Researcher: What surface does this nanobody cover on its target, the DUF4440 domain-containing protein from Ditylenchus destructor? Numbering runs sequentially along each chain, not by an antibody scheme.

The target is: MPLSQTEIDSLINDFIEKFDQGMAKHDAKALAELYHPHATFVTTGVKCDYGREAILKALKLFLESVPPLFKMHPELNVEAGNGEYLITRGYYTWKDATKRPYEIIFKKGSDGKYLAYHDEMGV

The starting binder is: DVQLQESGGGLVQAGGSLRLSCAASGSSGRFLSMGWWRQAPGKEREFVARIFGGDFLDLADSVKGRFTISIDSAENTLALQMNRLKPEDTAVYYCFAIKNDKYWGQGTQVTVSS

Backbone model:
């Protein structure tokens, strides 16, 4: 049964809140737990990381580098495959309000929870 | 493997200028961040300046208004323009870069005489 737009937005906002909190706390482990075990994490023009172990290392390096006041701003949220996938596109900002694009595809697990499955972010 | 090579260090009188360069090799594509740290004799290494994501600039308060950091994306070369140099700027200057890991150059000596 397809998800309503309100349901889609709520699920994606829950992820965004957890991600923003993990960034603010510099908690790479909490951030990595938001990703599917077989996820990809692409830093546009820099590198591609595959799997939760590599993503954890990438998140640690990102946390050491990113300016303060990181925040995600969704612009488009959709679903596919009768709720099997969610897709969010938008931008993130830091202290100087510079916008960088992101796109995340989520996959629904057997427990009904969504994890980031493919994530690309501009830097 | 990523290698960073600094150049442009030397001896200069107070009030003078130097331009440091850092060339990166052994990697394709961009770095997440590149920048400079320095270490004066008997002191801890201290942050000087960096670029995050190609356009976010972060400079230490002690060098703001005097130092300018830039990157030539075509040649993957980081530069530090140092103006109105003071004896207190005397240090070994190290290039750093972040991608799959953290990388450091060997350093280049900057000596500012009074």
């Amino acid at each position: 049964m397809p998800l309503s737009q309100t349901e889609i937005d709520s699920l994606i906002n829950d992820f965004i809140e957890k991600f923003d909190q993990g960034m603010a706390k510099h908690d790479a482990k909490a951030l990595a737990e938001l990703y599917h075990p077989h996820a990809t994490f692409v830093t546009t023009g820099v590198k591609c990381d595959y799997g939760r172990e590599a993503i954890l290392k990438a998140l640690k390096l990102f946390l050491e580098s990113v300016p303060p006041l990181f925040k995600m701003h969704p612009e488009l949220n959709v679903e596919a495959g009768n709720g099997e996938y969610l897709i969010t596109r938008g931008y993130y900002t830091w202290k100087d309000a510079t916008k960088r694009p992101y796109e995340i595809i989520f996959k629904k697990g057997s427990d009904g929870k969504y994890l980031a499955y493919h994530d690309e972010m501009g830097v | 493997d990523v290698q960073l090579q600094e150049s442009g260090g030397g001896l200069v009188q107070a009030g003078g200028s130097l331009r440091l360069s850092c060339a990166a090799s052994g990697s394709s594509g961009r770095f997440l961040s590149m920048g400079w740290w320095r270490q004066a004799p008997g002191k801890e290494r201290e942050f000087v300046a960096r670029i995050f994501g190609g356009d976010f600039l972060d400079l230490a308060d002690s060098v703001k208004g005097r130092f300018t950091i830039s990157i030539d994306s075509a040649e993957n070369t980081l530069a530090l323009q140092m103006n109105r140099l003071k004896p207190e700027d005397t240090a070994v200057y190290y290039c750093f870069a972040i991608k799959n890991d953290k990388y450091w150059g060997q350093g280049t000596q900057v000596t500012v005489s009074s």

Modeller: It covers a patch of helix, strands and loops, with aromatic and aliphatic side chains alongside charged ones. The structures and outcomes here all come from computational predictions of the interface, not from measurement. Each mutant is compared with the reference, the best binder so far.

Researcher: Take G29I with D55E. The binder's Gly29 grazes target Gly45, and Asp55 forms a salt bridge with target Arg100. Any binding benefit?

Modeller: None. The pair is a large predicted liability, and the starting binder remains the reference. The mutant has no reliable placement, so contacts can't explain the loss.

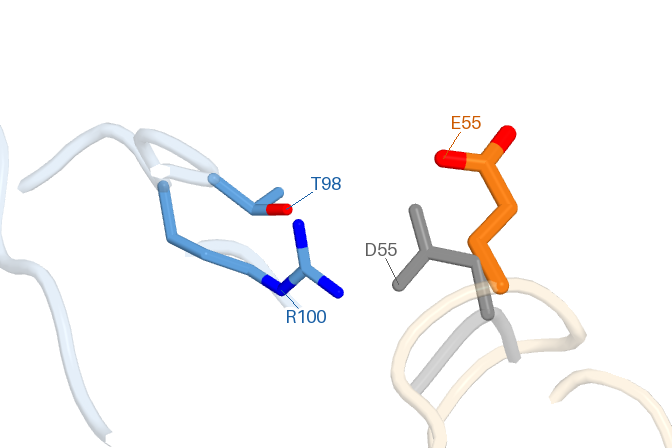
D55E is shown with the old side chain gray, the new one orange, and target Thr98 and Arg100 blue. Dashes in these pictures mark polar contacts in a single prediction; the text follows the consensus of the predictions, so the two can differ.

Researcher: In L57T with N100D, Leu57 has no steady contact, and Asn100 hydrogen-bonds through its backbone to target Lys57. Does this weaken the interaction?

Modeller: No, the predicted interaction tightens, and both mutations enter the reference. Asp100 keeps the backbone bond, while binder Phe52 trades target Phe62 for Val123. A negative charge may suit the target's nearby Lys47 and Lys57, though neither mutation is tested alone.

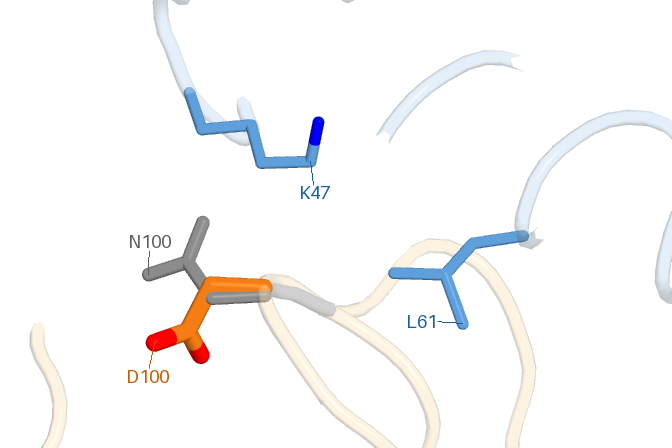
N100D is shown with target Lys47 and Leu61.

Researcher: Ser33 brushes target Ser65, and Asp100 has that backbone bond. Would S33A with D100N hurt how the binder sticks?

Modeller: Yes, it's predicted to hurt badly. Ala33 still brushes Ser65, but Asn100 only skims the target, and binder Arg50 loses its hydrogen bond to the Ser65 backbone. Removing the charge near the target's lysines may contribute.

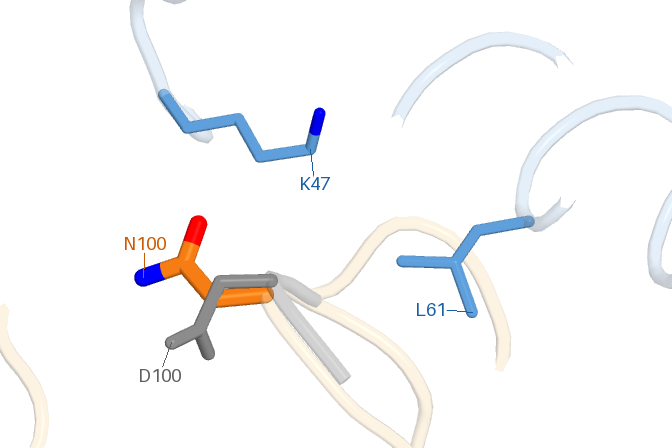
D100N is shown beside target Lys47 and Leu61.

Researcher: How does D100N look alongside G53Y? Asp100 bonds to target Lys57, and Gly53 lightly touches target Arg100 and Val123.

Modeller: Poor; predicted binding deteriorates sharply, with no dependable pose. A tyrosine ring may not fit where glycine sits, but there are no contacts to confirm that.

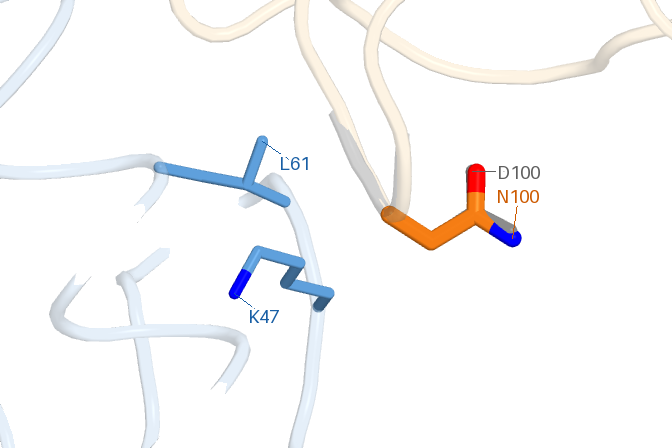
Target Lys47 and Leu61 are drawn around D100N.

Researcher: Phe56 rests against target Pro67 and Trp94, while Thr57 has no steady partner. Would you expect F56A with T57V to loosen the hold?

Modeller: No, they should tighten it, and this becomes the reference. Ala56 still meets Trp94, and Val57 grazes target Asp96. Binder Leu32 gains target Thr43 and Ser33 hydrogen-bonds to target Ser65, although binder Arg30, Arg50 and Lys99 lose bonds to the target's backbone. Less bulk at 56 may let the loops settle differently.

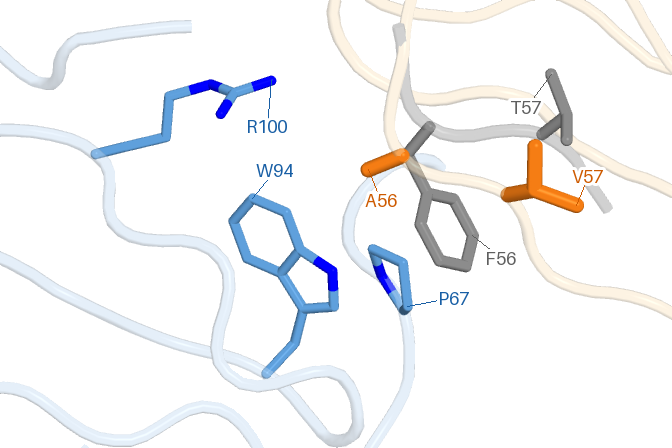
F56A and T57V are shown with target Pro67, Trp94 and Arg100.

Researcher: Arg30 hydrogen-bonds to the backbone of target Thr44, and Phe31 skims target Val46. Any binding benefit from R30Y with F31L?

Modeller: None. They're a major predicted liability. Tyr30 lies against target Gly45 without that bond, and Leu31 makes no steady contact. Binder Leu32 loses target Thr43 and Phe62, and Asp58 loses a salt bridge to target Lys95. Tyrosine probably can't reproduce arginine's flexible reach to the backbone.

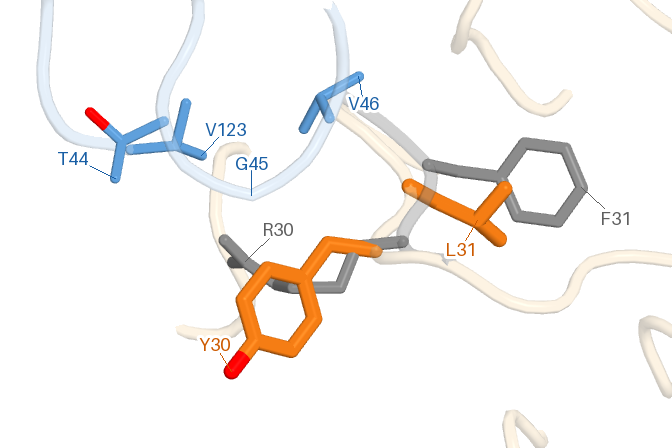
R30Y and F31L are shown with target Thr44, Gly45, Val46 and Val123.

Researcher: Leu32 nestles among target Thr43, Phe62, Ser65 and Val123, and Asp55 pairs with target Arg100. Does L32D with D55E weaken the interaction?

Modeller: Yes, it greatly weakens the predicted interaction, leaving no trustworthy pose. Burying a carboxylate among largely nonpolar neighbours is a likely cost, since it must shed water without finding a countercharge.

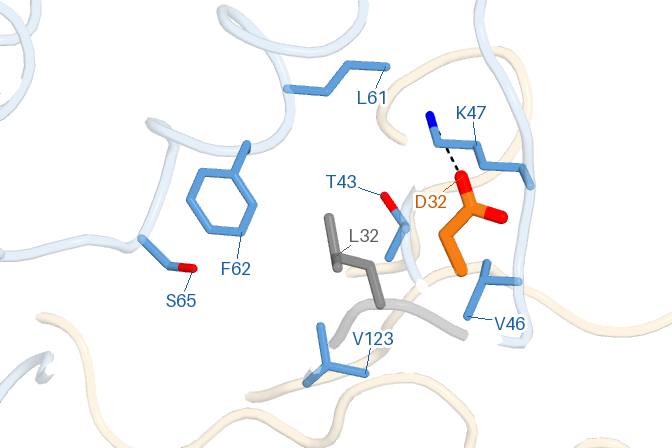
L32D is shown with target Thr43, Phe62, Ser65 and Val123.

Researcher: Would L32V with F52Q hurt? Leu32 fills that same site, and Phe52 contacts target Phe62, Ser65, Val66, Pro67, Tyr92, Trp94 and Val123.

Modeller: Yes, it's predicted to hurt a great deal. Val32 reaches only target Val46 and Val123. Gln52 keeps Trp94 and adds a bond from its backbone to target Arg100. Both positions give up hydrophobic packing, which probably outweighs the new bond.

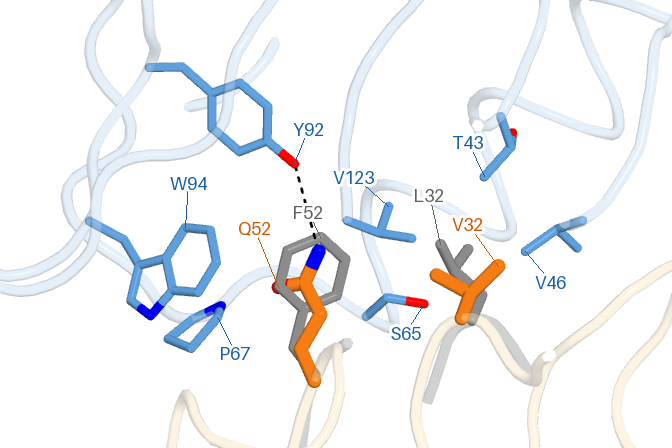
F52Q and L32V are shown with target Val46, Tyr92, Trp94 and Val123.

Researcher: Arg30 bonds to target Thr44, and Ile98 leans on target Leu61 and Glu64. How does R30V with I98M look?

Modeller: Poor; computed binding falls steeply, and the binder's placement is uncertain. Valine's side chain can't donate a hydrogen bond, and flexible methionine may fit the helix less well, but their shares are unknown.

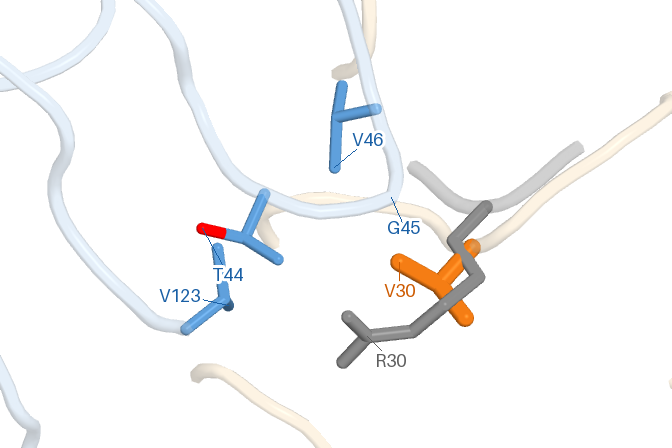
R30V is shown with target Thr44, Gly45, Val46 and Val123.

Researcher: Arg50 bonds to the backbone of target Glu64 and touches Ser65, while Phe52 occupies the aromatic patch. Would you expect R50L with F52Y to loosen the hold?

Modeller: Yes, the modelled hold loosens. Leu50 lies along target Ser65, Val66 and Pro67, and Tyr52 keeps much of the packing and hydrogen-bonds to target Tyr92. However, the Glu64 bond goes, as does binder Arg30's bond to target Thr44. The new contacts may not repay those losses.

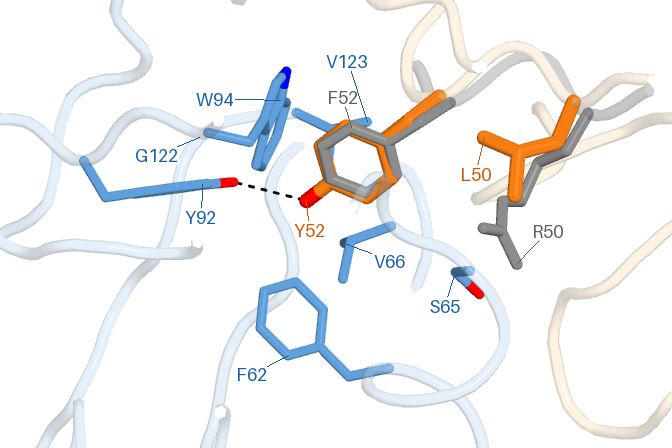
F52Y and R50L are shown with target Phe62, Ser65, Val66, Tyr92 and Trp94.

Researcher: Ile98 sits against target Leu61 and Glu64, and Lys99 against target Val46. Any binding benefit from I98L with K99Q?

Modeller: None; the prediction is a severe liability, with no convincing pose. Isoleucine's branching or lysine's charge may matter, though no contacts are available to say which.

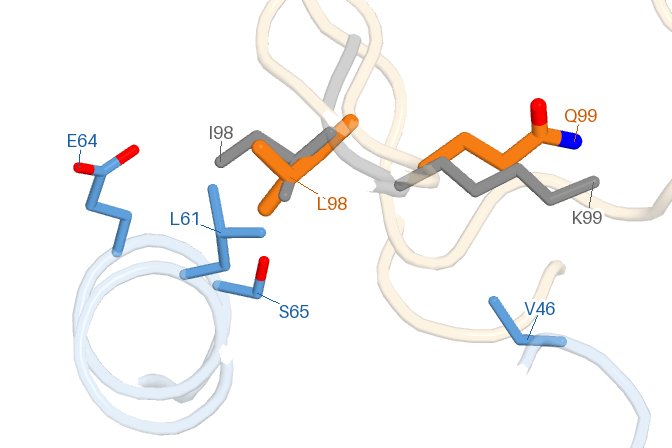
I98L and K99Q are shown with target Val46, Leu61, Glu64 and Ser65.

Researcher: Ser33 hydrogen-bonds to target Ser65, and Phe52 spans the patch around target Trp94. Does S33H with F52Q weaken the interaction?

Modeller: Yes, it's predicted to be much weaker. His33 preserves the Ser65 bond, but Gln52 again packs only against Trp94, with a backbone bond to target Arg100. Both F52Q mutants shed the same packing, which points toward the missing ring.

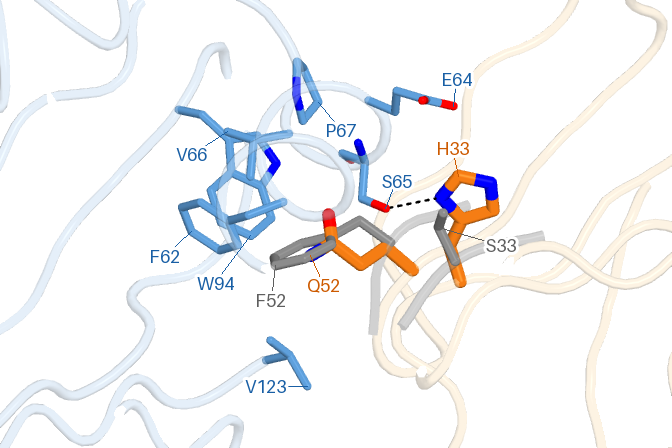
F52Q and S33H are shown with target Phe62, Ser65, Pro67 and Trp94.

Researcher: Asp55 pairs with target Arg100, and the binder's Asp100 bonds to target Lys57. Would D55E with D100N hurt?

Modeller: Yes, it's expected to hurt. Both interactions survive, but binder Leu32, Phe52 and Asp58 lose target Thr43, Tyr92 and Pro67, respectively. A longer acid at 55 or the lost charge at 100 might shift the fit.

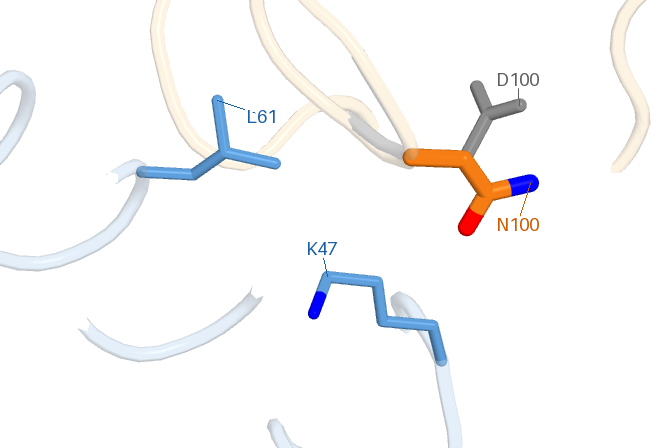
D100N appears with target Lys47 and Leu61.

Researcher: Phe52 covers the aromatic patch, and Ile98 meets target Leu61 and Glu64. How does F52L with I98P look?

Modeller: Very poor; predicted binding drops a long way, and no pose is reliable. Leucine lacks the ring's broad face and proline restricts the backbone, so either could be responsible.

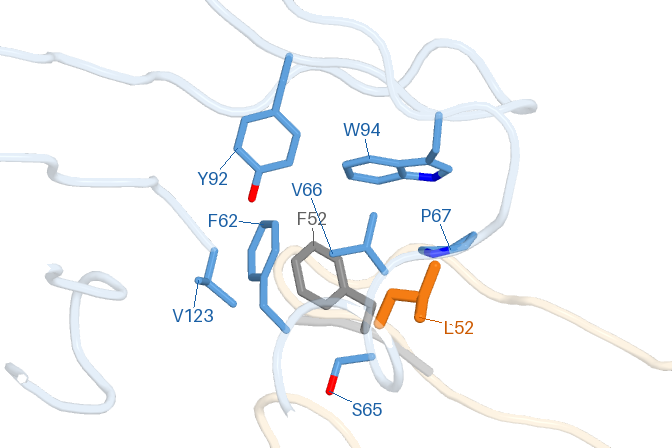
F52L, laid onto the reference's pose, is shown with target Phe62, Tyr92, Trp94 and Val123.

Researcher: Gly54 has no steady contact, and Asp100 has its backbone bond to target Lys57. Would you expect G54T with D100N to loosen the hold?

Modeller: Yes, it loosens in the prediction. Thr54 finds no steady partner, Asn100 keeps the bond, and binder Arg50 slips off target Ser65. The contacts explain little, but every D100N mutant fares worse, consistent with a preference for negative charge there.

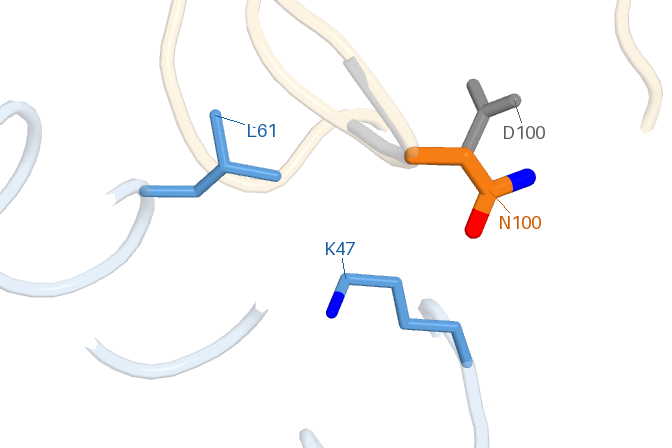
D100N is drawn near target Lys47 and Leu61.

Researcher: Leu32 contacts target Thr43, Phe62, Ser65 and Val123, and Gly53 grazes target Arg100 and Val123. Any binding benefit from L32W with G53E?

Modeller: None. It's a large computed liability, without a credible placement. Both mutations add bulk near target Val123, so crowding is a plausible cause.

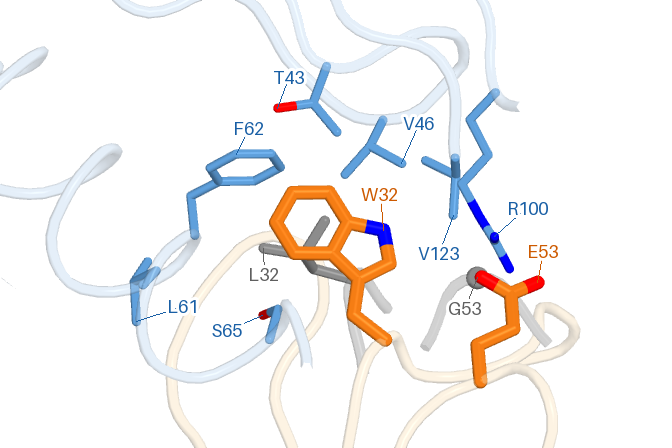
L32W and G53E are shown with target Thr43, Phe62, Arg100 and Val123.

Researcher: Ser33 hydrogen-bonds to target Ser65, and Ala56 rests on target Trp94. Does S33A with A56G weaken the interaction?

Modeller: No, the modelled interaction tightens, and both join the reference. Ala33 lies against Ser65 without the bond, and Gly56 only brushes target Pro67 and Trp94. The contacts don't explain the gain, though glycine may relax the loop. S33A also appears in a much poorer mutant, so its accompanying changes seem to matter.

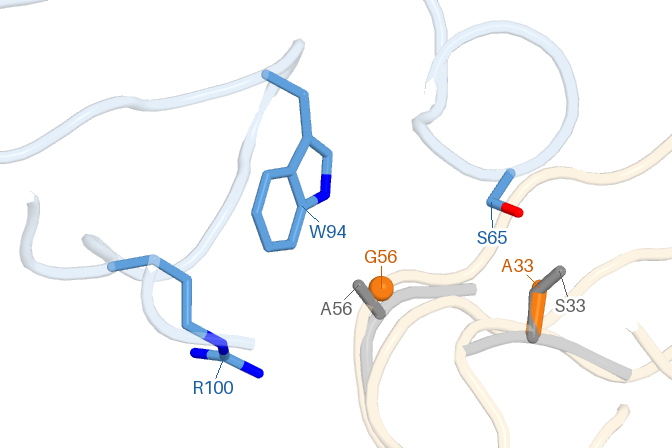
A56G and S33A are shown with target Ser65, Trp94 and Arg100.

Researcher: Arg30 now bonds to the backbones of target Thr44 and Val123, while Gly56 skims target Pro67 and Trp94. Would R30F with G56D hurt?

Modeller: Yes, it's predicted to hurt severely. Asp56 gains a salt bridge to target Arg100 and a bond to the backbone of target Thr98. But Phe30 hardly reaches the target, and binder Asp100 loses its bond to target Lys57. Losing arginine's anchoring may outweigh the additions.

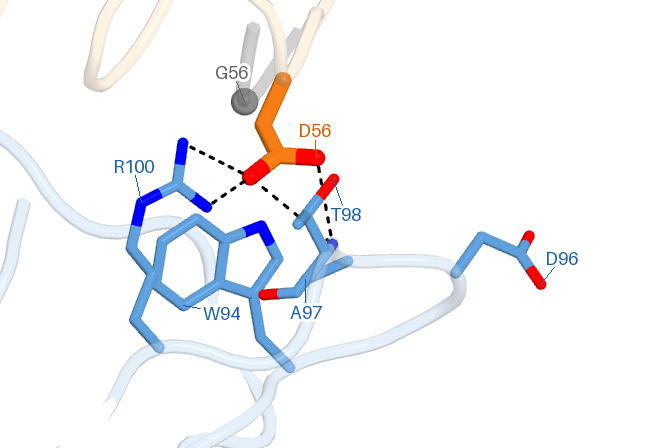
G56D is shown with target Trp94, Ala97, Thr98 and Arg100.

Researcher: Arg50 engages target Glu64 and Ser65, and Ile98 contacts target Leu61 and Glu64. How does R50F with I98S look?

Modeller: Poor; predicted binding deteriorates greatly. Phe50 meets target Val66 and Pro67, and Ser98 hydrogen-bonds to target Ser65, which binder Ala33 and Phe52 no longer pack against. Losing both the Glu64 backbone bond and the Leu61 packing probably unsettles the fit along the helix.

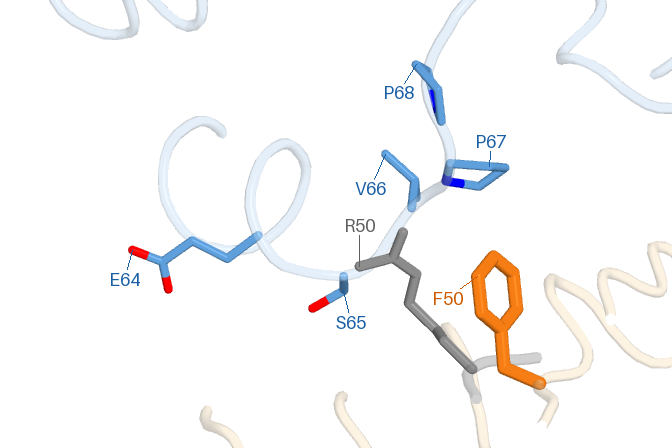
R50F is shown with target Glu64, Ser65, Val66, Pro67 and Pro68.

Researcher: Which design comes out best overall?

Modeller: The one carrying S33A, F56G, L57V and N100D relative to the start. Its predicted binding is far better, and its interface is modelled with confidence.

Its sequence is: DVQLQESGGGLVQAGGSLRLSCAASGSSGRFLAMGWWRQAPGKEREFVARIFGGDGVDLADSVKGRFTISIDSAENTLALQMNRLKPEDTAVYYCFAIKDDKYWGQGTQVTVSS

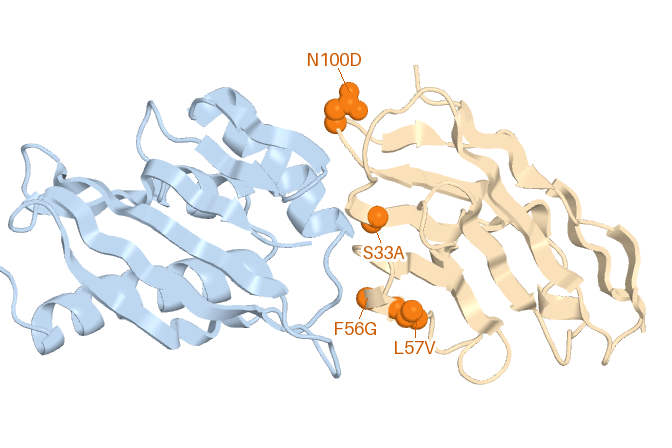
The whole final complex shows the target in pale blue and the binder in pale orange, with side chains that differ from the start as orange spheres.

Researcher: What does this target want from a binder?

Modeller: The mutations come in pairs, so preferences at single positions are inferences. The predictions favor a hydrophobic centre, with binder Phe52 against target Phe62, Tyr92 and Trp94, Leu32 against target Phe62 and Val123, and Ile98 on target Leu61.

Around it, they favor binder Arg30 and Arg50 donating hydrogen bonds to the target's backbone. Complementary charges complete the site: Asp55 with target Arg100, Asp100 near the target's lysines, and the unvaried Lys102 with target Glu64. Small residues suit binder positions 33 and 56.

They argue against charging or resizing Leu32, removing the ring at 52, replacing either arginine or Ile98, and adding bulk at Gly53. New polar contacts are not expected to make up for losing the central packing or the bonds to the target's backbone.